Substitutions in a minibinder against EF-hand calcium-binding domain-containing protein 11

The target sequence is: MFFSEARARSRTWEASPSEHRMWVEVFKACDEDHKGYLSREDFKIAVVMLFGYKPSKIEVDSVMSSVNPNTSGILLEGFLNIVRKKKEAQRYRNEVRHIFTAFDTYYRGFLTLEDFKKAFRQVAPKLPERTVLEVFREVDRDSDGHVSFRDFEYALNYGQKEA

The starting binder, 76 residues long, is: MSQEEIRLYLKIGALILVAPRASKKILKKLFKEVYDTVESLKNVVGSEFLQDMLEDILEFFEDDDDDDDDFRRRRR

This is the structural model for those sequences.
């Protein structure tokens, strides 16, 4: 909770100048008709070029309505903001992946209670083992004794926020 | 990843995972260990992300230090 809030409040990631220029070039390349904006289909191509996946209809509908419901498409400023937000989320997931991999020393693709105990003994040996057990139980959402990457990512992003 | 990077990421993960359940005292100890590790590895781990994260965490604990004094001290 504290670190998630501190991270959200204190740090706004910004693209390097070279990344920013590349995003502008992608906008121009996808705007084949030189309209000054991206259509729905232009935007889908831009997402593939920058992120390597084809966005769902729901994702695209959300983007199209959020930038300006009165326009025919996505202007450069709106596009750059969308890309920045997506790249920020991607960077965060990559960081979470690095942390998960550090816990998963046998590269099994999941973490056990013993993996947690081993990790905490190495880096925080004075932490009570009861606390380690409580953390593991909270992170292991389906209580199957195996923390998946998805469980781990959720715990780092949302896990301490209760309804 | 090098062994130093692995240990650093372990410390970061531990800190984040225990934050909602740990006292300020435990969090300060964990942060100090992370901070000391990054200082010893600053030339090995060149990640701008890690440096930014430590600055954010340091700023967060500086606010907690004011509360953690358990004294009536107002900051000057």
């Amino acid at each position: 909770m504290f670190f998630s809030e501190a991270r959200a409040r204190s740090r706004t990631w910004e693209a390097s100048p070279s990344e920013h220029r590349m995003w502008v070039e992608v906008f121009k390349a996808c705007d084949e008709d030189h309209k000054g904006y991206l259509s729905r289909e232009d935007f889908k191509i831009a997402v593939v070029m920058l992120f390597g996946y084809k966005p769902s209809k729901i994702e695209v509908d959300s983007v199209m309505s959020s930038v300006n419901p009165n326009t025919s498409g996505i202007l450069l400023e709106g596009f750059l903001n969308i890309v920045r937000k997506k790249k920020e989320a991607q960077r965060y997931r990559n960081e979470v992946r690095h942390i998960f991999t550090a816990f998963d020393t046998y590269y099994r693709g999941f973490l056990t209670l013993e993996d947690f105990k081993k990790a905490f003994r190495q880096v925080a040996p004075k932490l009570p083992e009861r606390t380690v057990l409580e953390v593991f139980r909270e992170v292991d959402r389906d209580s199957d004794g195996h923390v998946s990457f998805r469980d781990f990512e959720y715990a780092l992003n949302y896990g301490q926020k209760e309804a | 990843m090098s062994q130093e990077e692995i240990r650093l990421y372990l410390k970061i993960g531990a800190l984040i995972l225990v934050a909602p359940r740990a006292s300020k005292k435990i969090l300060k100890k964990l942060f100090k260990e992370v901070y000391d590790t990054v200082e010893s590895l600053k030339n090995v781990v060149g990640s701008e992300f890690l440096q930014d994260m430590l600055e954010d965490i340091l700023e967060f604990f500086e606010d907690d230090d004011d509360d953690d004094d358990d004294f009536r001290r107002r900051r000057r």

The site is largely helical. The binder's first helix lies along a hydrophobic target surface that includes Ile99, Phe103, Phe116, Phe120, Val123 and Leu156, while its fourth helix reaches target Glu95 and the N-terminal region. Every structure and binding effect described here is computed, not measured. Each variant is compared with the parent sequence, the best design up to that point. Substituted residues always belong to the binder, and their contact partners to the target.

The first variant changes Lys11 to Arg, against Val123, and Phe49 to Leu, against Glu95. The predicted effect is negative. No reliable binding arrangement emerges, and the two substitutions cannot be separated.

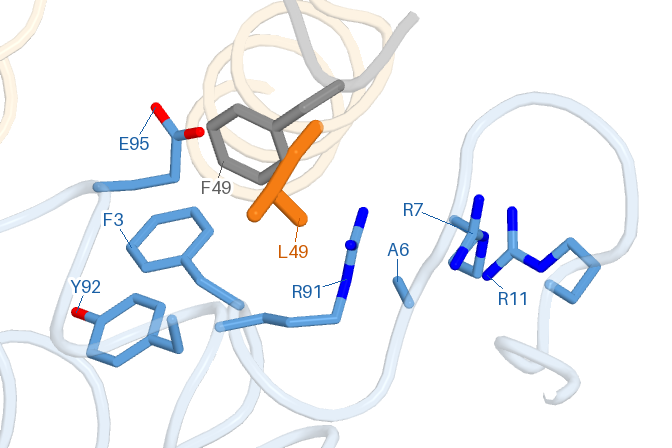
Phe49 to Leu near target Arg91, Tyr92 and Glu95, with the old side chain gray, the new one orange and target residues blue. Each close-up shows one of several predicted models, with close polar atoms joined by dashes; the text counts only contacts that most of the models share.

Phe49 to Glu, made alone, replaces the same ring beside Glu95. This too has a negative predicted effect, and the binder's placement is uncertain. A carboxylate so near Glu95 may be repelled.

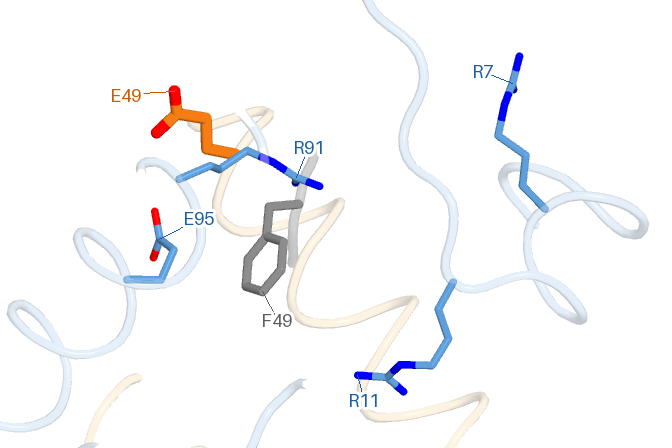
Phe49 to Glu, with target Arg91 and Glu95.

Leu15 to Arg and Ile57 to Met alter residues in the first and fourth helices that both touch Phe3. Together their predicted effect is negative. The complex is not modelled with confidence, though burying a charge against an aromatic ring could be the difficulty.

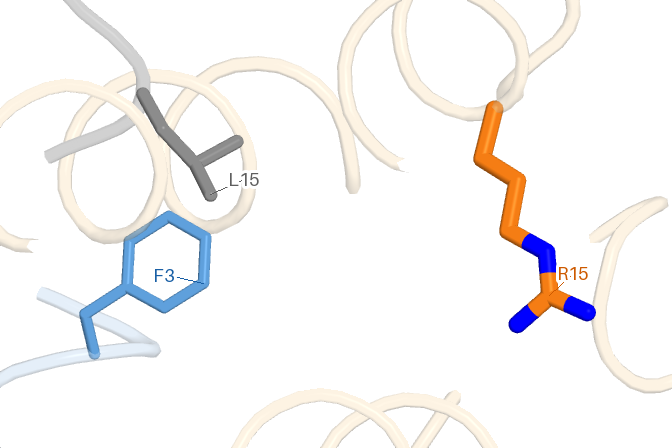
Leu15 to Arg, overlaid on the parent pose, with target Phe3.

The next variant combines Ile6 to Gln, against Ala102, with Met53 to Gln, a fourth-helix position without a stable partner. The predicted effect is positive, and this becomes the parent sequence. The binder repositions, with Gln6 hydrogen-bonding to the backbone of Ala102 and Gln53 to that of Leu156. Both amides plausibly satisfy exposed backbone groups, but neither can be credited alone.

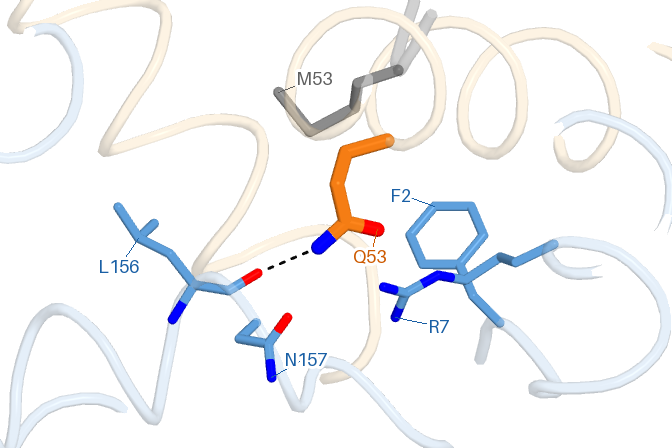
Met53 to Gln in the new pose, with target Leu156 and Asn157.

Val44 to Arg changes a third-helix residue that grazes Glu95, and the accompanying Leu50 to Lys changes one resting against Tyr92 and Glu95. For this pair the predicted effect is negative. The pose moves, Arg44 finds no partner and Lys50 only brushes Glu95. Positive charge seems not to make up for the lost leucine packing.

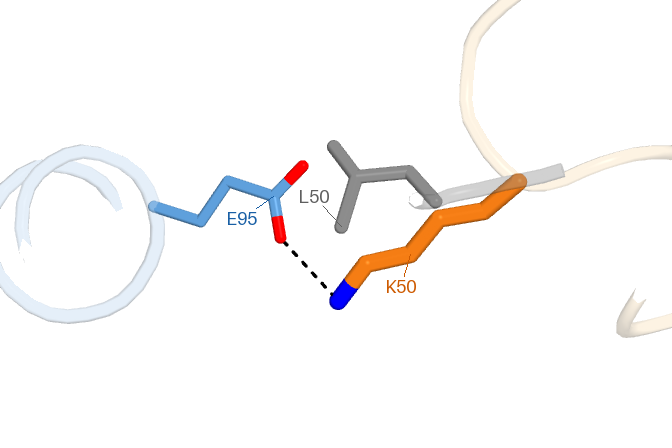
Leu50 to Lys in the new pose, with target Glu95.

Arg7 to Glu removes a hydrogen bond to the backbone of Gln122. The predicted effect is neutral, so the parent stays. Glu7 merely skims Gln122 and Val123, while binder Leu10 gains contact with Val123. The bond appears dispensable.

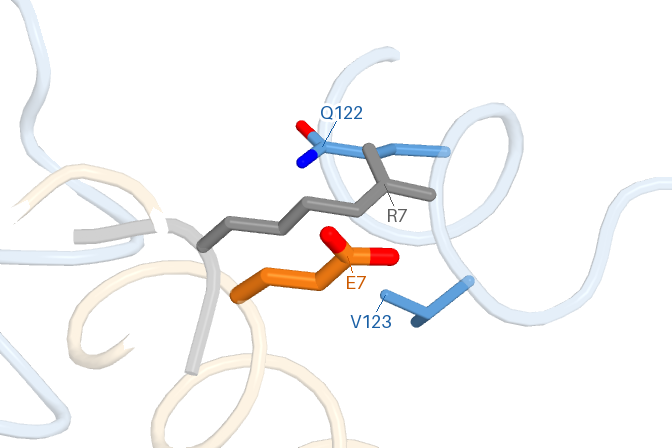
Arg7 to Glu, with target Gln122 and Val123.

Glu59 to Ser, in the fourth helix, replaces the salt-bridge partner of Arg9. It is also predicted to be neutral, and is not kept. Ser59 has no lasting contact, suggesting that this ion pair contributes little.

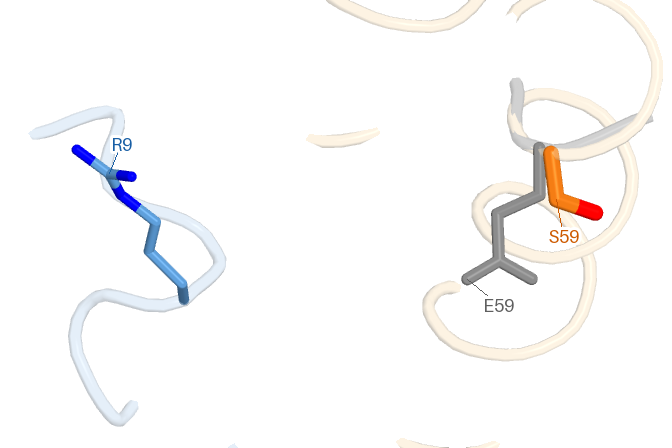
Glu59 to Ser, with target Arg9.

Leu17 to Asn alters a residue enclosed by Phe116, Phe152, Ala155 and Leu156, and is paired with Leu50 to Gln, beside Tyr92 and Glu95. The predicted effect is strongly negative. No dependable pose is found. An amide in the hydrophobic pocket around position 17 is a likely cause, although position 50 may contribute.

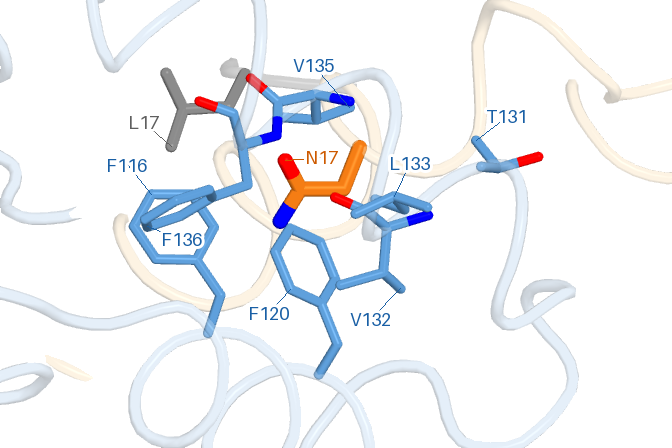
Leu17 to Asn, overlaid on the parent pose, with target Phe116, Phe120 and Val135.

Phe49 to Gln comes with Asp52 to Gly. In this parent, Phe49 touches Tyr92 and Asn157 and bonds through its backbone to Glu88, while Asp52 lightly meets Arg7, Ser10 and Arg11. Here the predicted effect is positive, and both are carried forward. Gln49 keeps the Glu88 and Tyr92 contacts and hydrogen-bonds to Asn157, whereas Gly52 only grazes Arg11. An uncharged amide may suit this polar edge, though the glycine could share the credit.

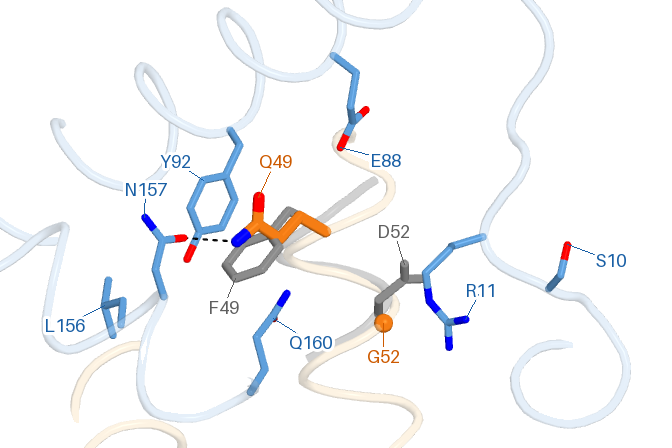
Phe49 to Gln and Asp52 to Gly, with target Arg11, Glu88, Tyr92 and Asn157.

Lys29 to Asn removes a like charge near Lys126. With it, Glu48 to His changes a residue that contacts Arg11, Thr12 and Trp13, forms a salt bridge with Arg84 and lies close to acidic Glu88. A negative effect is predicted. Asn29 has no partner, and His48 bonds to the backbone of Arg11 through Trp13 but loses the salt bridge. That loss may outweigh the relief of two repulsions.

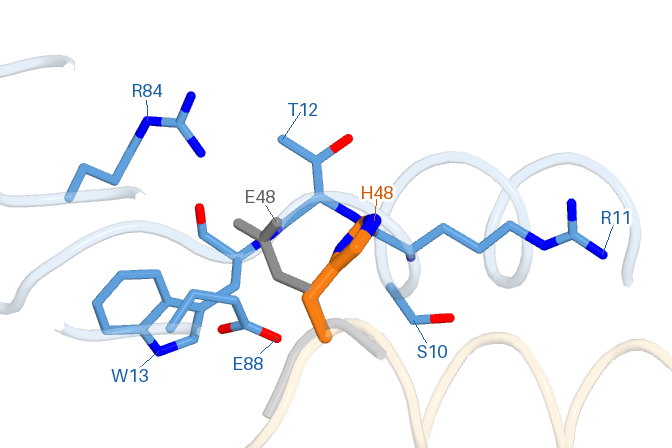
Glu48 to His, with target Arg11, Thr12, Trp13, Arg84 and Glu88.

Gln49 to Phe and Gln53 to Met restore two starting residues. Gln49 bonds to Asn157, and Gln53 to Tyr92 and the Leu156 backbone. The double reversion has a negative predicted effect. The binder shifts, leaving Phe49 against Tyr92 and Glu95 and Met53 without steady contact. The amides' hydrogen bonds probably help hold the fourth helix in place.

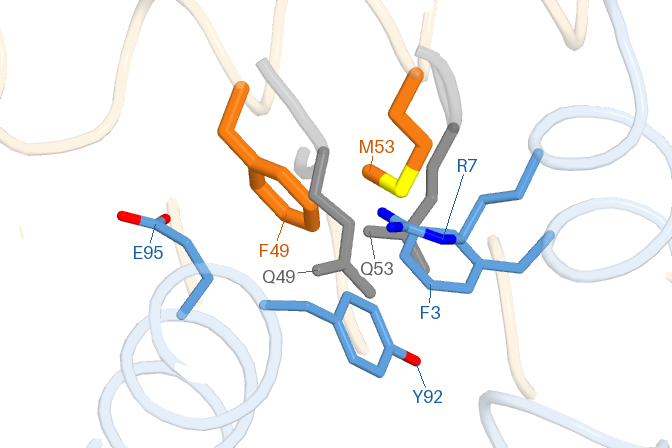
Gln49 to Phe and Gln53 to Met in the new pose, with target Tyr92 and Glu95.

Ala14 to Ile enlarges a first-helix residue that touches only Phe120. Its predicted effect is positive, making this the parent sequence. Ile14 reaches Phe103, Ala119 and Val123 as well, apparently filling hydrophobic space that alanine leaves empty.

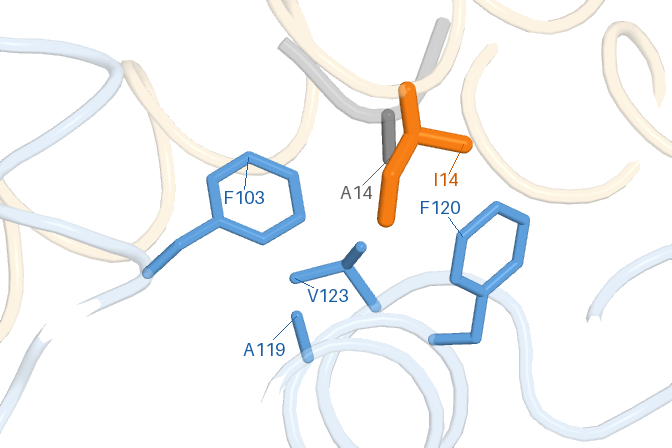
Ala14 to Ile, with target Phe103, Ala119, Phe120 and Val123.

Leu10 to Lys changes a residue seated among Ala102, Phe103, Ala119, Gln122 and Val123, while Lys24 to Leu changes a second-helix residue with no regular partner. The effect is predicted to be strongly negative. Lys10 stays in the pocket and bonds to Gln122, but the pose shifts and binder Leu17 loses Phe116. Leu24 makes no steady contact, so partial burial of the lysine's charge is the likelier cause.

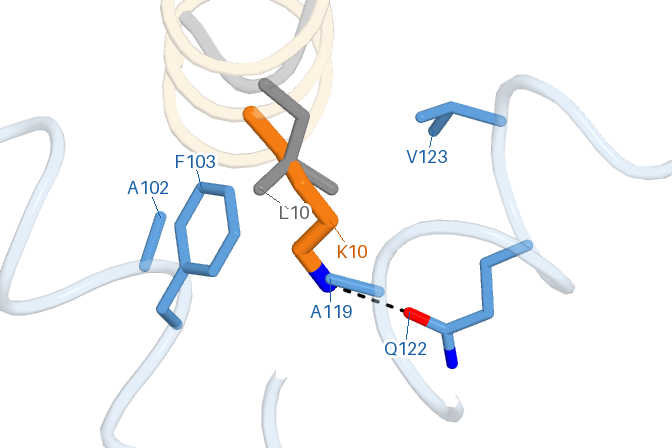
Lys in place of Leu10, with target Ala102, Phe103, Ala119, Gln122 and Val123.

Leu10 to Lys is then paired with Val18 to Leu, which lies against Phe120. Again the predicted effect is negative, though less so. Lys10 bonds to Gln122 and loses Phe103, while Leu18 adds Leu127. The two variants together suggest that this pocket prefers a hydrocarbon, although neither isolates the lysine.

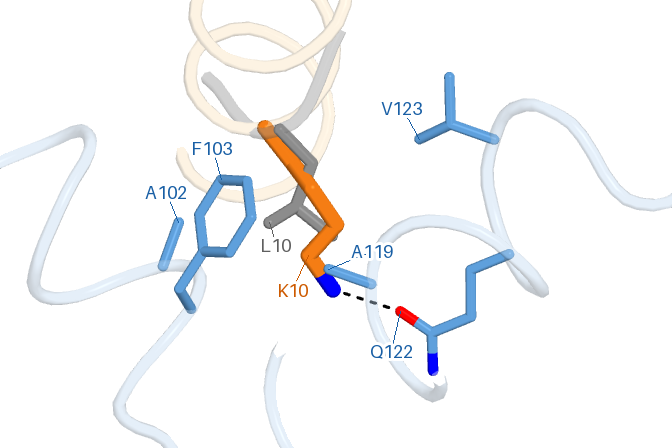
Leu10 to Lys, with target Phe103, Gln122 and Val123.

Lys11 to Ile replaces a long, flexible side chain beside Val123. The predicted effect proves negative. Ile11 keeps that contact, but the binder moves, its Leu10 leaving Val123 and its Ile12 leaving Ile99. The local contacts do not explain why.

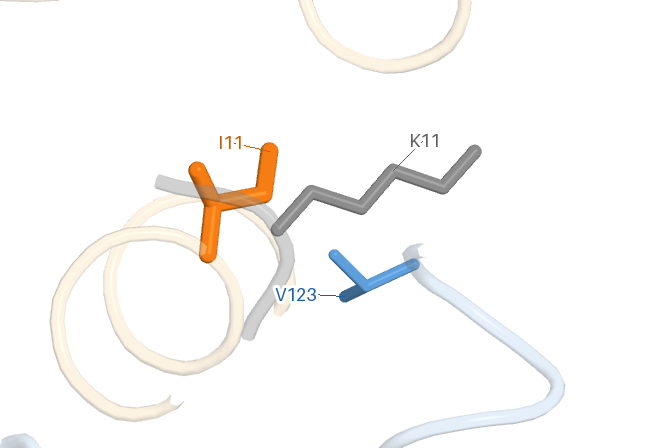
Lys11 to Ile in the new pose, with target Val123.

Gln53 to Met removes hydrogen bonds to Gln160 and the Leu156 backbone, and is combined with Asp63 to Ile, which has no stable partner. Their joint predicted effect is negative. Met53 meets Tyr92 and Glu95, and Ile63 meets Phe3, in a shifted pose that separates binder Ile14 from Phe103. As in the earlier reversion, losing the Gln53 anchor may be responsible.

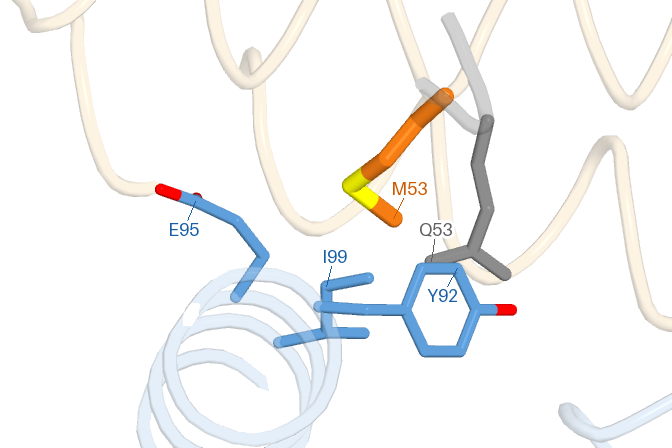
Gln53 to Met in the new pose, with target Tyr92, Glu95 and Ile99.

Ile16 to Arg changes a first-helix residue lying against Leu156. For this single substitution the predicted effect is strongly negative. Arg16 still touches Leu156 and bonds to Tyr92, but binder Arg7, Arg21 and Gly46 each lose a contact. A bulky, charged group probably fits poorly on this hydrophobic surface, despite the new bond.

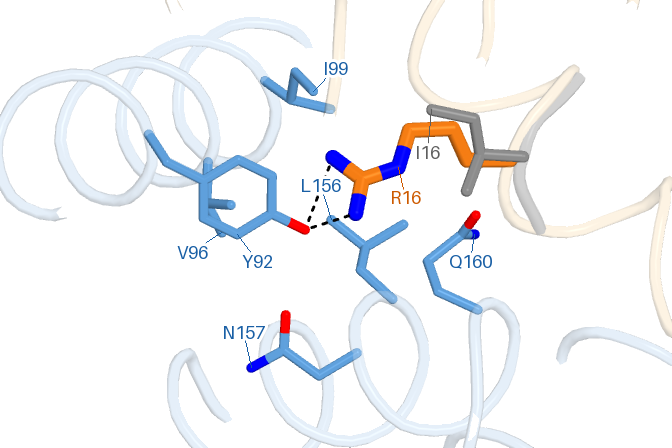
Ile16 to Arg, with target Tyr92, Val96, Ile99 and Leu156.

The best design carries Ile6 to Gln, Ala14 to Ile, Phe49 to Gln, Asp52 to Gly and Met53 to Gln. Its interface is modelled with confidence, and its predicted binding is far better than that of the starting binder.

Its sequence is: MSQEEQRLYLKIGILILVAPRASKKILKKLFKEVYDTVESLKNVVGSEQLQGQLEDILEFFEDDDDDDDDFRRRRR

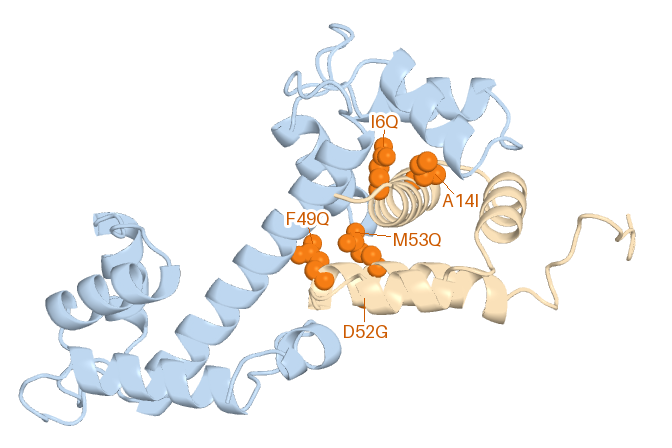
The final complex, with the target pale blue, the binder pale orange and side chains that differ from the start as orange spheres.

For this target, the predictions favor a hydrophobic first-helix face bordered by uncharged hydrogen-bonding groups. Binder Leu10, Ile14, Ile16 and Leu17 form the core, covering target Phe103, Phe116, Phe120, Val123, Phe152 and Leu156. They call for aliphatic side chains, and isoleucine at position 14 is the one gain traced to a single substitution. At the margins, the favored designs have glutamine at binder positions 6, 49 and 53, bonding to target Ala102, Leu156, Asn157 and Gln160, although these were only introduced in paired substitutions. Binder Leu50, Glu48 and Lys11 appear worth keeping, whereas Arg7 and Glu59 tolerate the replacements tried. The predictions disfavor charged or polar groups in the core, even when they gain a hydrogen bond, as well as glutamate at position 49 and a return to methionine at position 53.